# Fitting a nanobody to bacterial ribonuclease H

The surface this nanobody covers on bacterial ribonuclease H spans two helices, the loop between them and a nearby strand. It mixes hydrophobic side chains with many arginines and lysines, and offers stretches of exposed backbone.

Target sequence: MQKHLSGEDKTTAQAWIDGSSSGNPGLAGAGVIIKKGNEVLGSWQEFLGKTTNNVAEYKSLILAIRKSLELGIKRLVVYTDSELLHRQLTGRYRIRNPRIKELFAKVRELLKDLKDFRIKYIPREQNSEADRLARAARRRR

Starting nanobody: QLQLVESGGGLVQAGGSMRLSCAASRNTLAYSIGWHRQAPGKQRELVAKIILNVTNYADSVKGRFTISRDNTKNTVYLQMNSLKVEDTAVYYCAAEDVLSEKMYWGQGTQVTVSS

Predicted structure:
């Protein structure tokens, strides 16, 4: 019985996130899909009210981390098609906007409960399911 | 408060290798954490840092030094290979709170590279 040299790939959950706004600001929604290996653990969407694209992206990240923690996930990789979100989280852009600083602080608090967290930038065409969920969520039910 | 404790410094011959460790008192995922160094008569300079899964290196150490992290031990490592006399310095573990810009510093560990 042979295992991979690293077990983290098999124990790591993956989340695809998207935040979608019909304007900047506009009616907005968040979409999240969480998988582990080939298993879909769940998908979620949330109406965000009227807000900007960047706020919607951060709220989709917060939703993904919260749902991951509720599922008992300790190791998480997040995929985003937002270059701005990715650069801000990885330290390439300094965060100046007070609203975004507040959301980043919420992310930081949630990260304390994870053993590992990675964020990866992907092309929009590789994020279509999360995008669909986020766009559908722009309407209140 | 976040506390940082370095270990692993000492004396090494040029061309040799050395590994520094930095133990943090808590999870460091939300910090930019890494290593700075200060040689005699010089200003402190960044050597390497890691935030989430992204690393950054000073040009003078690229290809010779590797920063890594074990989050289960709240520990960050600096593997230093192909050491040169000019790498001689006090090496400090440091963490930056990205939002407040507050820096947390370890006590420093001496690395001396002899020819």
């Amino acid at each position: 019985m042979q295992k991979h040299l690293s077990g983290e790939d098999k124990t790591t959950a993956q989340a695809w996130i998207d935040g979608s706004s019909s304007g900047n600001p506009g009616l907005a929604g968040a979409g999240v899909i969480i998988k582990k290996g080939n298993e879909v653990l769940g998908s979620w969407q949330e109406f965000l009210g009227k807000t900007t694209n960047n706020v919607a992206e951060y709220k989709s990240l917060i939703l993904a981390i919260r749902k991951s923690l509720e599922l008992g996930i300790k190791r998480l990789v997040v995929y985003t098609d937002s270059e701005l979100l990715h650069r801000q989280l990885t330290g390439r852009y300094r965060i100046r906007n007070p609203r975004i600083k507040e959301l980043f602080a919420k992310v930081r608090e949630l990260l304390k409960d994870l053993k590992d967290f990675r964020i990866k930038y992907i092309p929009r065409e590789q994020n279509s399911e999360a995008d669909r969920l986020a766009r559908a969520a722009r309407r209140r039910r | 408060q976040l506390q940082l404790v370095e270990s692993g410094g000492g004396l090494v011959q040029a061309g040799g290798s050395m590994r520094l460790s930095c133990a943090a008192s808590r999870n460091t995922l939300a910090y930019s954490i890494g290593w700075h160094r200060q040689a005699p008569g010089k200003q402190r300079e960044l050597v390497a840092k890691i935030i989430l899964n992204v690393t950054n290196y000073a040009d003078s150490v690229k290809g010779r030094f590797t920063i890594s992290r074990d989050n289960t031990k709240n520990t960050v490592y600096l593997q230093m290979n192909s050491l040169k006399v000019e790498d001689t310095a006090v090496y400090y573990c440091a963490a930056e709170d990205v939002l407040s810009e507050k820096m947390y510093w370890g006590q420093g560990t001496q690395v001396t590279v002899s020819s």

Numbering is sequential along each chain, with no antibody scheme applied. At the start, the binder's CDR1 rests against target Arg108, CDR2 lies across Leu89, Thr90 and the strand from Phe117 to Ile119, and CDR3 covers Arg94 and the helix around Phe104.

All structures and effects on binding here are computed, not measured. Each mutant is built on the current lead, the best design so far, and compared with it.

## 1. E101Y

Binder Glu101, in CDR3, lies against target Arg94 and forms a salt bridge with it. From what the model says, E101Y likely enhances binding, and the mutant becomes the current lead.

The tyrosine still rests on Arg94 and adds a hydrogen bond to the backbone of target Ile95. That bond may outweigh the loss of both the salt bridge and binder Asn71's hydrogen bond to the target's Lys115 backbone.

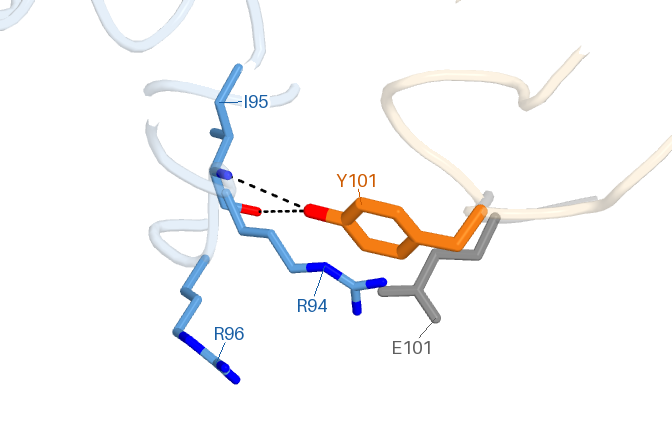
E101Y, with the old side chain in gray, the new one in orange, and target Arg94, Ile95 and Arg96 in blue. Throughout, dashed lines are the polar contacts of just the one model drawn; the text goes by what most predictions agree on, which may be fewer bonds.

## 2. L52H

Binder Leu52, in CDR2, nestles against target Leu89 and Phe117. The L52H mutant is predicted to bind more loosely than the current lead, so leucine stays.

Histidine keeps the Phe117 contact and hydrogen bonds to the Leu89 backbone, while binder Tyr101 loses its bond to target Ile95. A polar ring probably suits this hydrophobic spot less well than leucine.

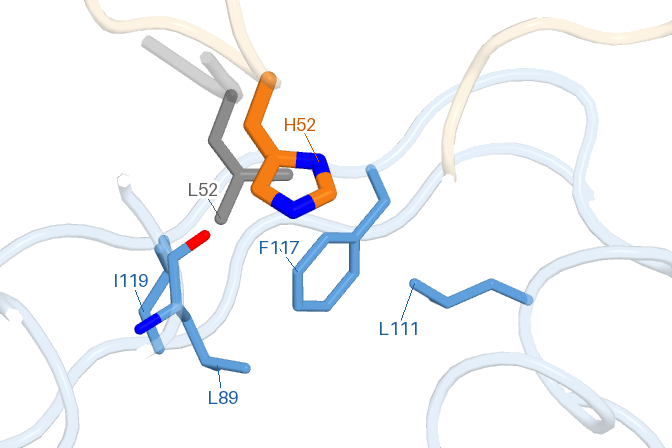
L52H beside target Leu89, Leu111, Phe117 and Ile119.

## 3. V98M

Binder Val98, in CDR3, touches target Phe104. Set against the current lead, the predicted outcome for V98M is a gain, and the edit is carried forward.

Methionine meets the same ring, and its longer, flexible side chain may fit it more closely. Elsewhere, binder Asn71 recovers its bond to target Lys115, and binder Leu99 slips off target Arg108.

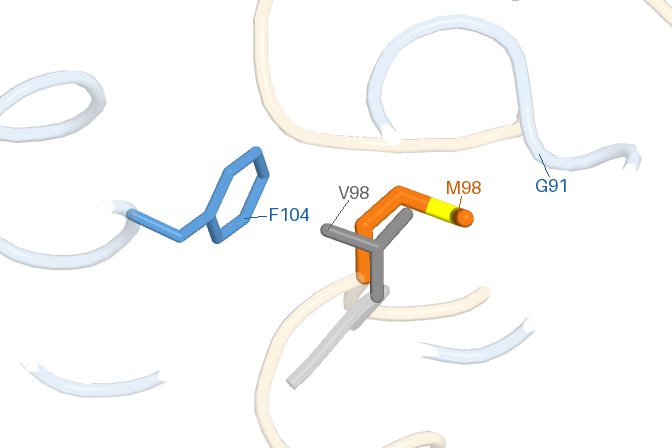
V98M with target Gly91 and Phe104.

## 4. Y101F

Binder Tyr101 leans on target Arg94 and bonds to the Ile95 backbone, and Y101F removes only its hydroxyl. By the prediction, this is probably a worse binder, and tyrosine is retained.

Phenylalanine preserves the contact with Arg94 but cannot make the hydrogen bond. This suggests that the hydroxyl contributes something the ring alone cannot.

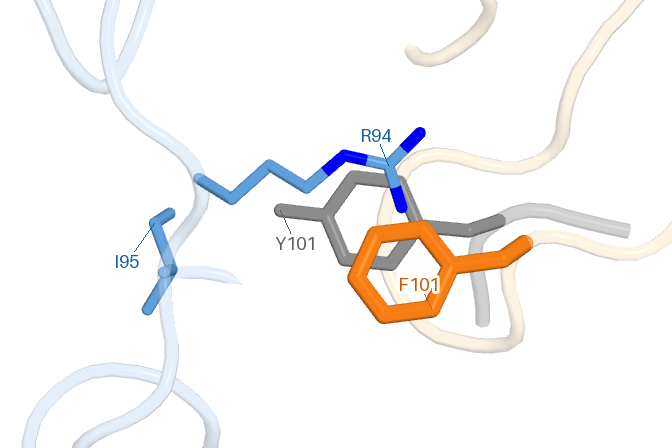
Y101F next to target Arg94 and Ile95.

## 5. L29F/E96W

Binder Leu29, in CDR1, touches target Leu111, while Glu96, in CDR3, forms a salt bridge with target Arg94. The expected effect of L29F/E96W is that binding gets weaker, and neither edit is kept.

Phe29 spreads across target Leu111, Asp116 and Phe117, but Trp96 finds no lasting partner, and binder Asn71 loses its bond to target Lys115. The missing salt bridge is a plausible cost, though the two edits cannot be separated.

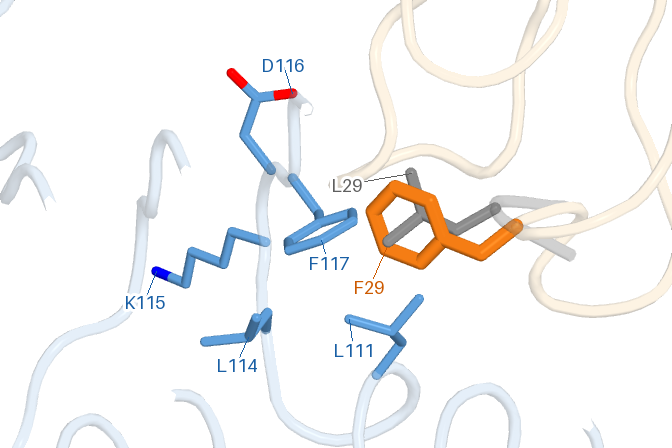
The L29F edit among target Leu111, Leu114, Lys115, Asp116 and Phe117.

## 6. L99W/Y101E

In CDR3, binder Leu99 sits on target Lys101 and Phe104, and binder Tyr101 engages target Arg94 and Ile95. According to the model, L99W/Y101E likely diminishes binding, so the current lead stands.

Trp99 bonds to the backbone of target Lys101 and covers Phe104, Ala105 and Arg108. Glu101 forms a salt bridge with Arg94 but lacks the Ile95 bond. That loss could account for the result, leaving the tryptophan's own effect unknown.

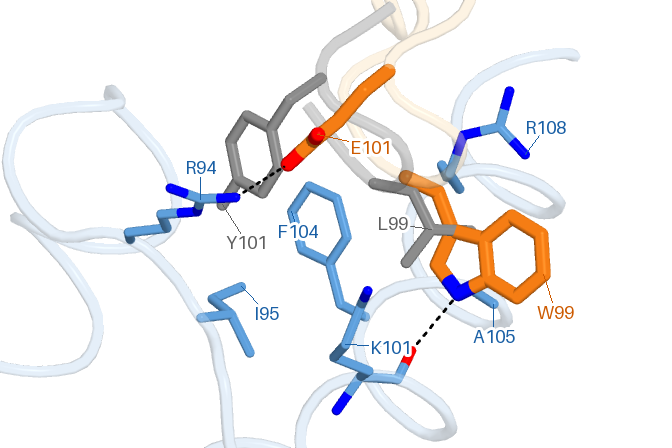
L99W/Y101E with target Arg94, Ile95, Lys101, Phe104, Ala105 and Arg108.

## 7. N53G

Binder Asn53, in CDR2, lies against target Arg118 and hydrogen bonds to the Ile119 backbone. The N53G mutant is predicted to bind more tightly than the current lead, and takes its place.

Glycine only grazes the target, but its neighbour Leu52 now contacts Ile119 and forms a backbone-to-backbone hydrogen bond with it. Removing the side chain seems to let CDR2 settle against the strand. The gain comes even though binder Glu96 loses its salt bridge to target Arg94.

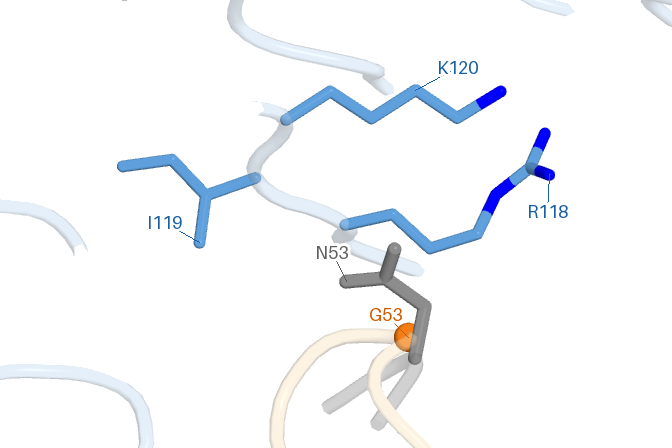
N53G alongside target Arg118, Ile119 and Lys120.

## 8. D97W

Binder Asp97, in CDR3, forms a salt bridge with target Arg108. Compared with the current lead, the computed outcome for D97W is a large loss, and aspartate stays.

Tryptophan lies against the arginine but cannot balance its charge, and binder Tyr101 loses its bond to target Ile95. Beyond removing a charge pair, the bulky ring may disturb how CDR3 sits.

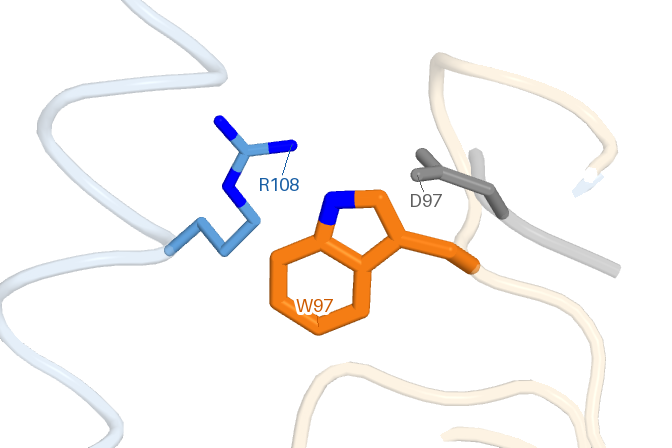
D97W and target Arg108.

## 9. N27L/Y101E

Binder Asn27, in CDR1, only brushes target Leu111 and Leu114, while Tyr101 holds target Arg94 and Ile95. The model marks N27L/Y101E as probably a far worse binder, and both edits are dropped.

The nanobody cannot be placed reliably on the target, so there are no new contacts to interpret. Earlier mutants make the missing tyrosine a suspect, but this pair does not isolate it.

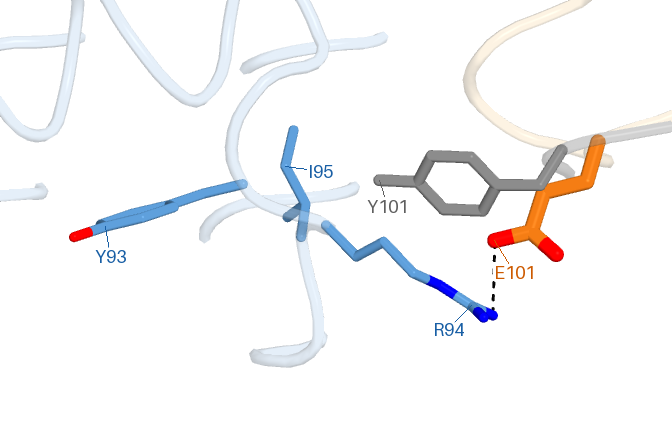
The Y101E edit with target Tyr93, Arg94 and Ile95.

## 10. M98E

Binder Met98 rests on target Phe104. The predicted effect of M98E is weaker binding, so methionine remains.

Glutamate still reaches Phe104, and the contacts alone do not explain the difference. A reasonable inference is that a carboxylate gives up water beside an aromatic ring and gets little in return.

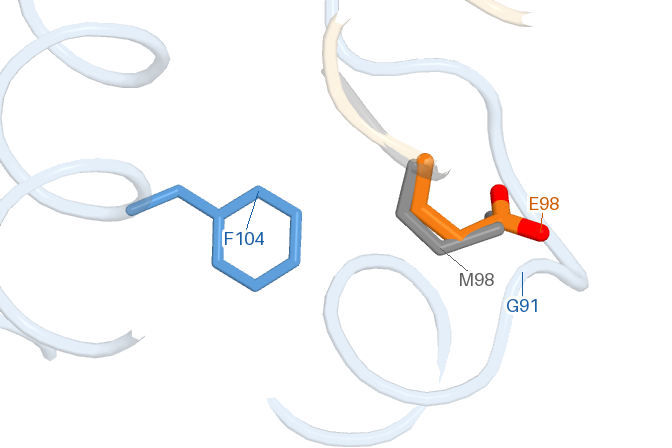
M98E near target Gly91 and Phe104.

## 11. G53E/D97E

Binder Gly53 skims target Phe117 and Arg118, and binder Asp97 pairs with target Arg108. From what the model says, G53E/D97E likely reduces binding, and the mutant is set aside.

Glu97 keeps the salt bridge, Glu53 meets Arg118, and binder Asn27 gains hydrogen bonds to the target's backbone. However, binder Leu52 loses its hold on target Ile119, and Tyr101 its bond to target Ile95. A side chain at 53 may push CDR2 off the strand, although either edit could contribute.

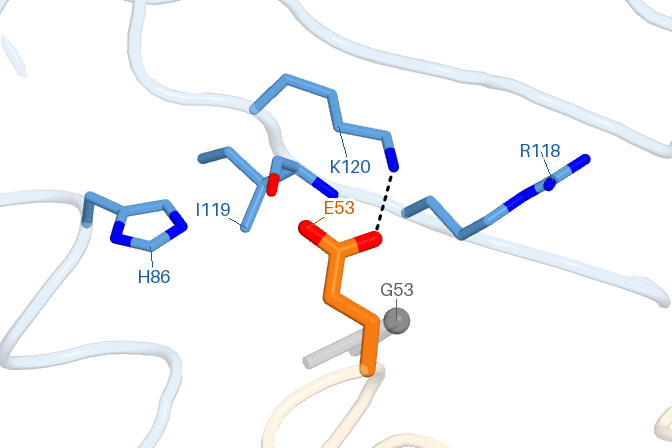
The G53E edit with target His86, Arg118, Ile119 and Lys120.

## 12. G53D

Here binder Gly53, in light contact with target Phe117 and Arg118, changes alone. The G53D mutant is expected to bind more loosely than the current lead, so glycine stays.

Aspartate touches Arg118 and forms a salt bridge with target Lys120, and binder Glu96 pairs with target Arg94 again. Yet binder Leu52 loses its packing and backbone bond with target Ile119, which appear to be worth more than the added charge pairs.

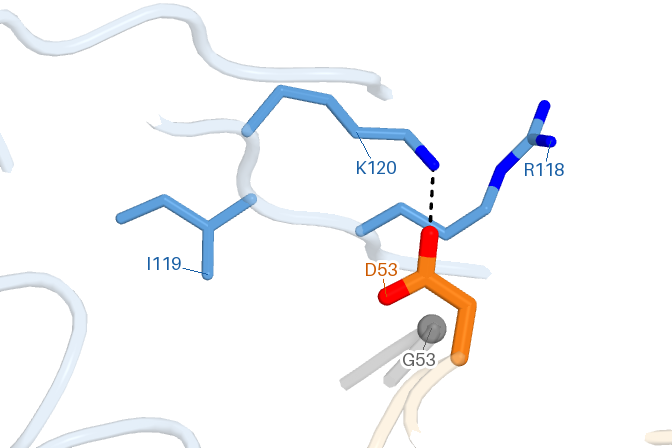
G53D beside target Arg118, Ile119 and Lys120.

## 13. Y101E

Binder Tyr101, which contacts target Arg94 and the Ile95 backbone, returns to its starting residue with no accompanying edit. Relative to the current lead, the predicted outcome for Y101E is a large loss, and tyrosine is kept.

Glutamate lies against Arg94 with neither a salt bridge nor the Ile95 bond. This edit could be enough to explain the result for N27L/Y101E.

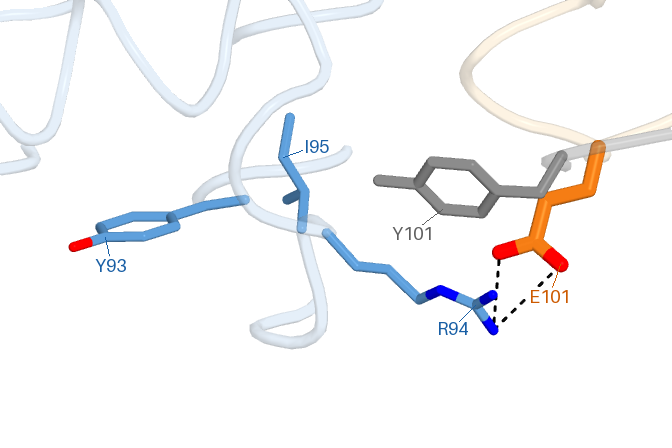
Y101E near target Tyr93, Arg94 and Ile95.

## 14. L29I/N56D

Binder Leu29 now only brushes target Leu111, Leu114 and Phe117, and Asn56, in CDR2, just reaches target Arg92. As modelled, L29I/N56D is probably a better binder, and both edits join the current lead.

Ile29 settles on Leu111 and Asp56 forms a salt bridge with Arg92, while binder Asn71 loses a hydrogen bond to target Asp116. Firmer packing, the charge pair or both could be responsible.

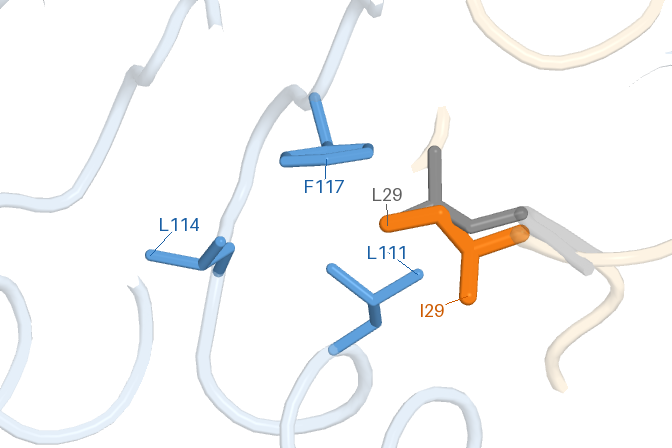
The L29I edit with target Leu111, Leu114 and Phe117.

## 15. L99V

Binder Leu99 lies along the target helix, touching Lys101, Phe104, Ala105 and Arg108. The expected effect of L99V is that binding weakens, so leucine remains.

Valine keeps the other contacts but no longer reaches target Lys101. It is similarly hydrophobic, so its shorter length is the likely problem.

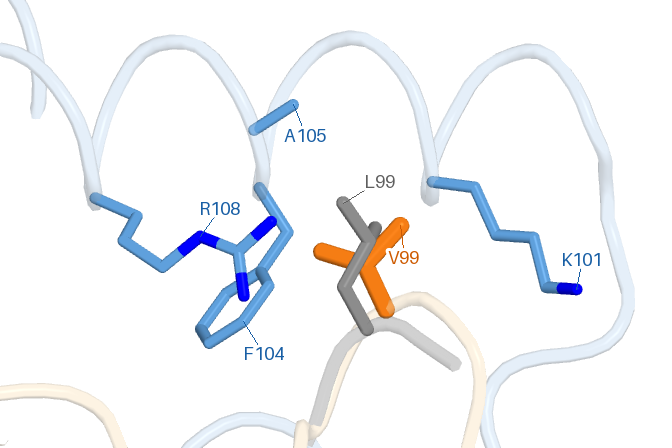
L99V against target Lys101, Phe104, Ala105 and Arg108.

## 16. Y101D

Binder Tyr101 still rests on target Arg94 and bonds to Ile95. The model suggests that Y101D likely diminishes binding, and the current lead is unchanged.

Aspartate hardly reaches Arg94 and makes no bond to Ile95. Opposite charge alone seems a poor substitute for tyrosine's reach, even with a new contact between binder Tyr31 and target Arg108.

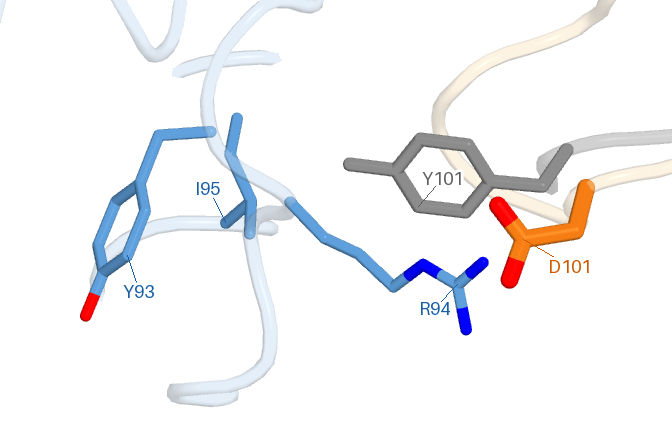
Y101D with target Tyr93, Arg94 and Ile95.

## 17. V54L

Binder Val54, in CDR2, sits on target Thr90. The V54L mutant is predicted to bind about on par with the current lead, and is not carried forward.

Leucine keeps Thr90 and extends to target Arg92. The extra contact brings no evident benefit, suggesting that either aliphatic side chain serves here.

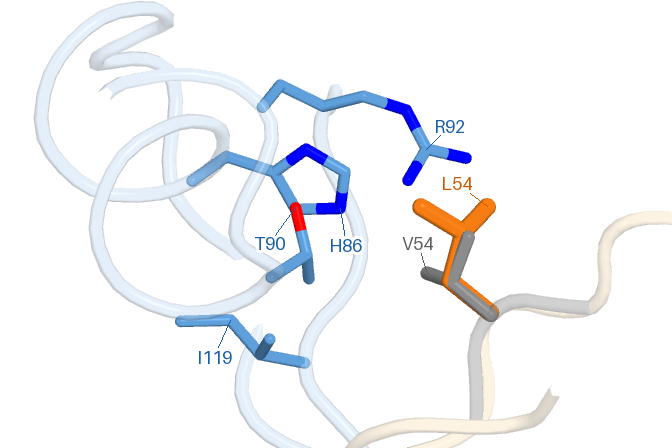
V54L among target His86, Thr90, Arg92 and Ile119.

## 18. I29H

Binder Ile29 rests against target Leu111. With the current lead as the comparison, the computed outcome for I29H is a loss, and isoleucine stays.

Histidine touches target Leu111 and Asp116 and hydrogen bonds to the Leu114 backbone, so the contacts do not explain the drop. Partly burying a polar ring may cost more than the bond returns.

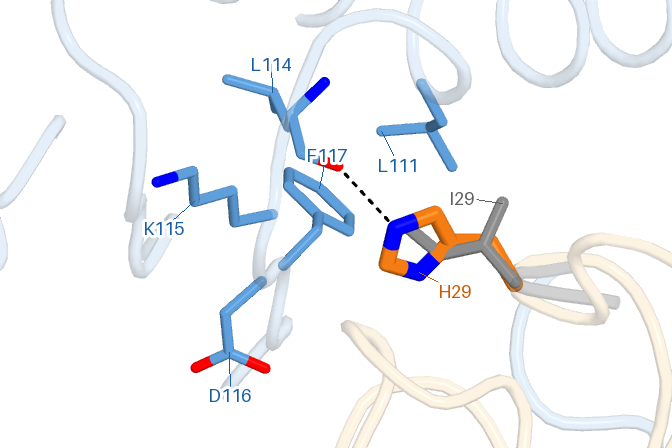
I29H beside target Leu111, Leu114, Lys115, Asp116 and Phe117.

## What this target wants from a binder

The best design overall is mutant 14, which carries L29I/N53G/N56D/V98M/E101Y. It is predicted to bind far better than the starting nanobody, with a confidently modelled interface.

Final sequence: QLQLVESGGGLVQAGGSMRLSCAASRNTIAYSIGWHRQAPGKQRELVAKIILGVTDYADSVKGRFTISRDNTKNTVYLQMNSLKVEDTAVYYCAAEDMLSYKMYWGQGTQVTVSS

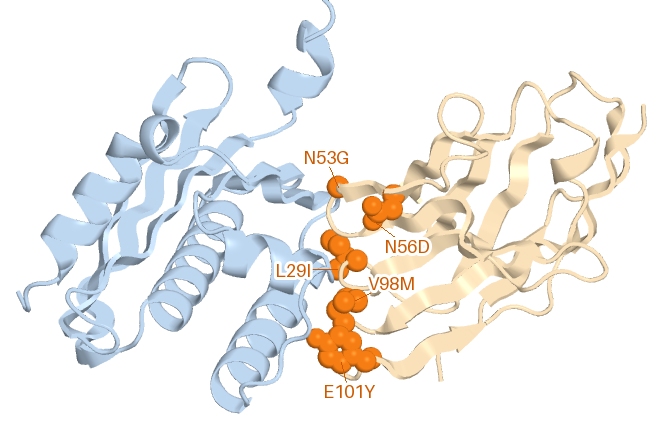
The final complex, with the target in pale blue, the binder in pale orange and the side chains that differ from the start as orange spheres.

In CDR3, the predictions favor tyrosine at 101, with its ring on target Arg94 and its hydroxyl at the Ile95 backbone. Along the target helix, they favor aspartate at 97 to pair with Arg108, methionine at 98 against Phe104, and leucine at 99, long enough to reach from Lys101 to Arg108.

In CDR2, they favor a hydrophobic leucine at 52 followed by glycine, the only residue tried at 53 that lets the binder's backbone pair with target Ile119. Position 54 accepts valine or leucine. Aspartate at 56, facing target Arg92, and isoleucine at CDR1 position 29, on target Leu111, are favored as a pair.

The predictions argue against histidine at 29 or 52, tryptophan at 97, valine at 99 and phenylalanine at 101. They also discourage adding acids simply because the surface is basic: acidic residues fare worse at 53, 98 and 101. Charge pairs seem to help on this target when they leave the hydrophobic packing and the hydrogen bonds to its backbone intact.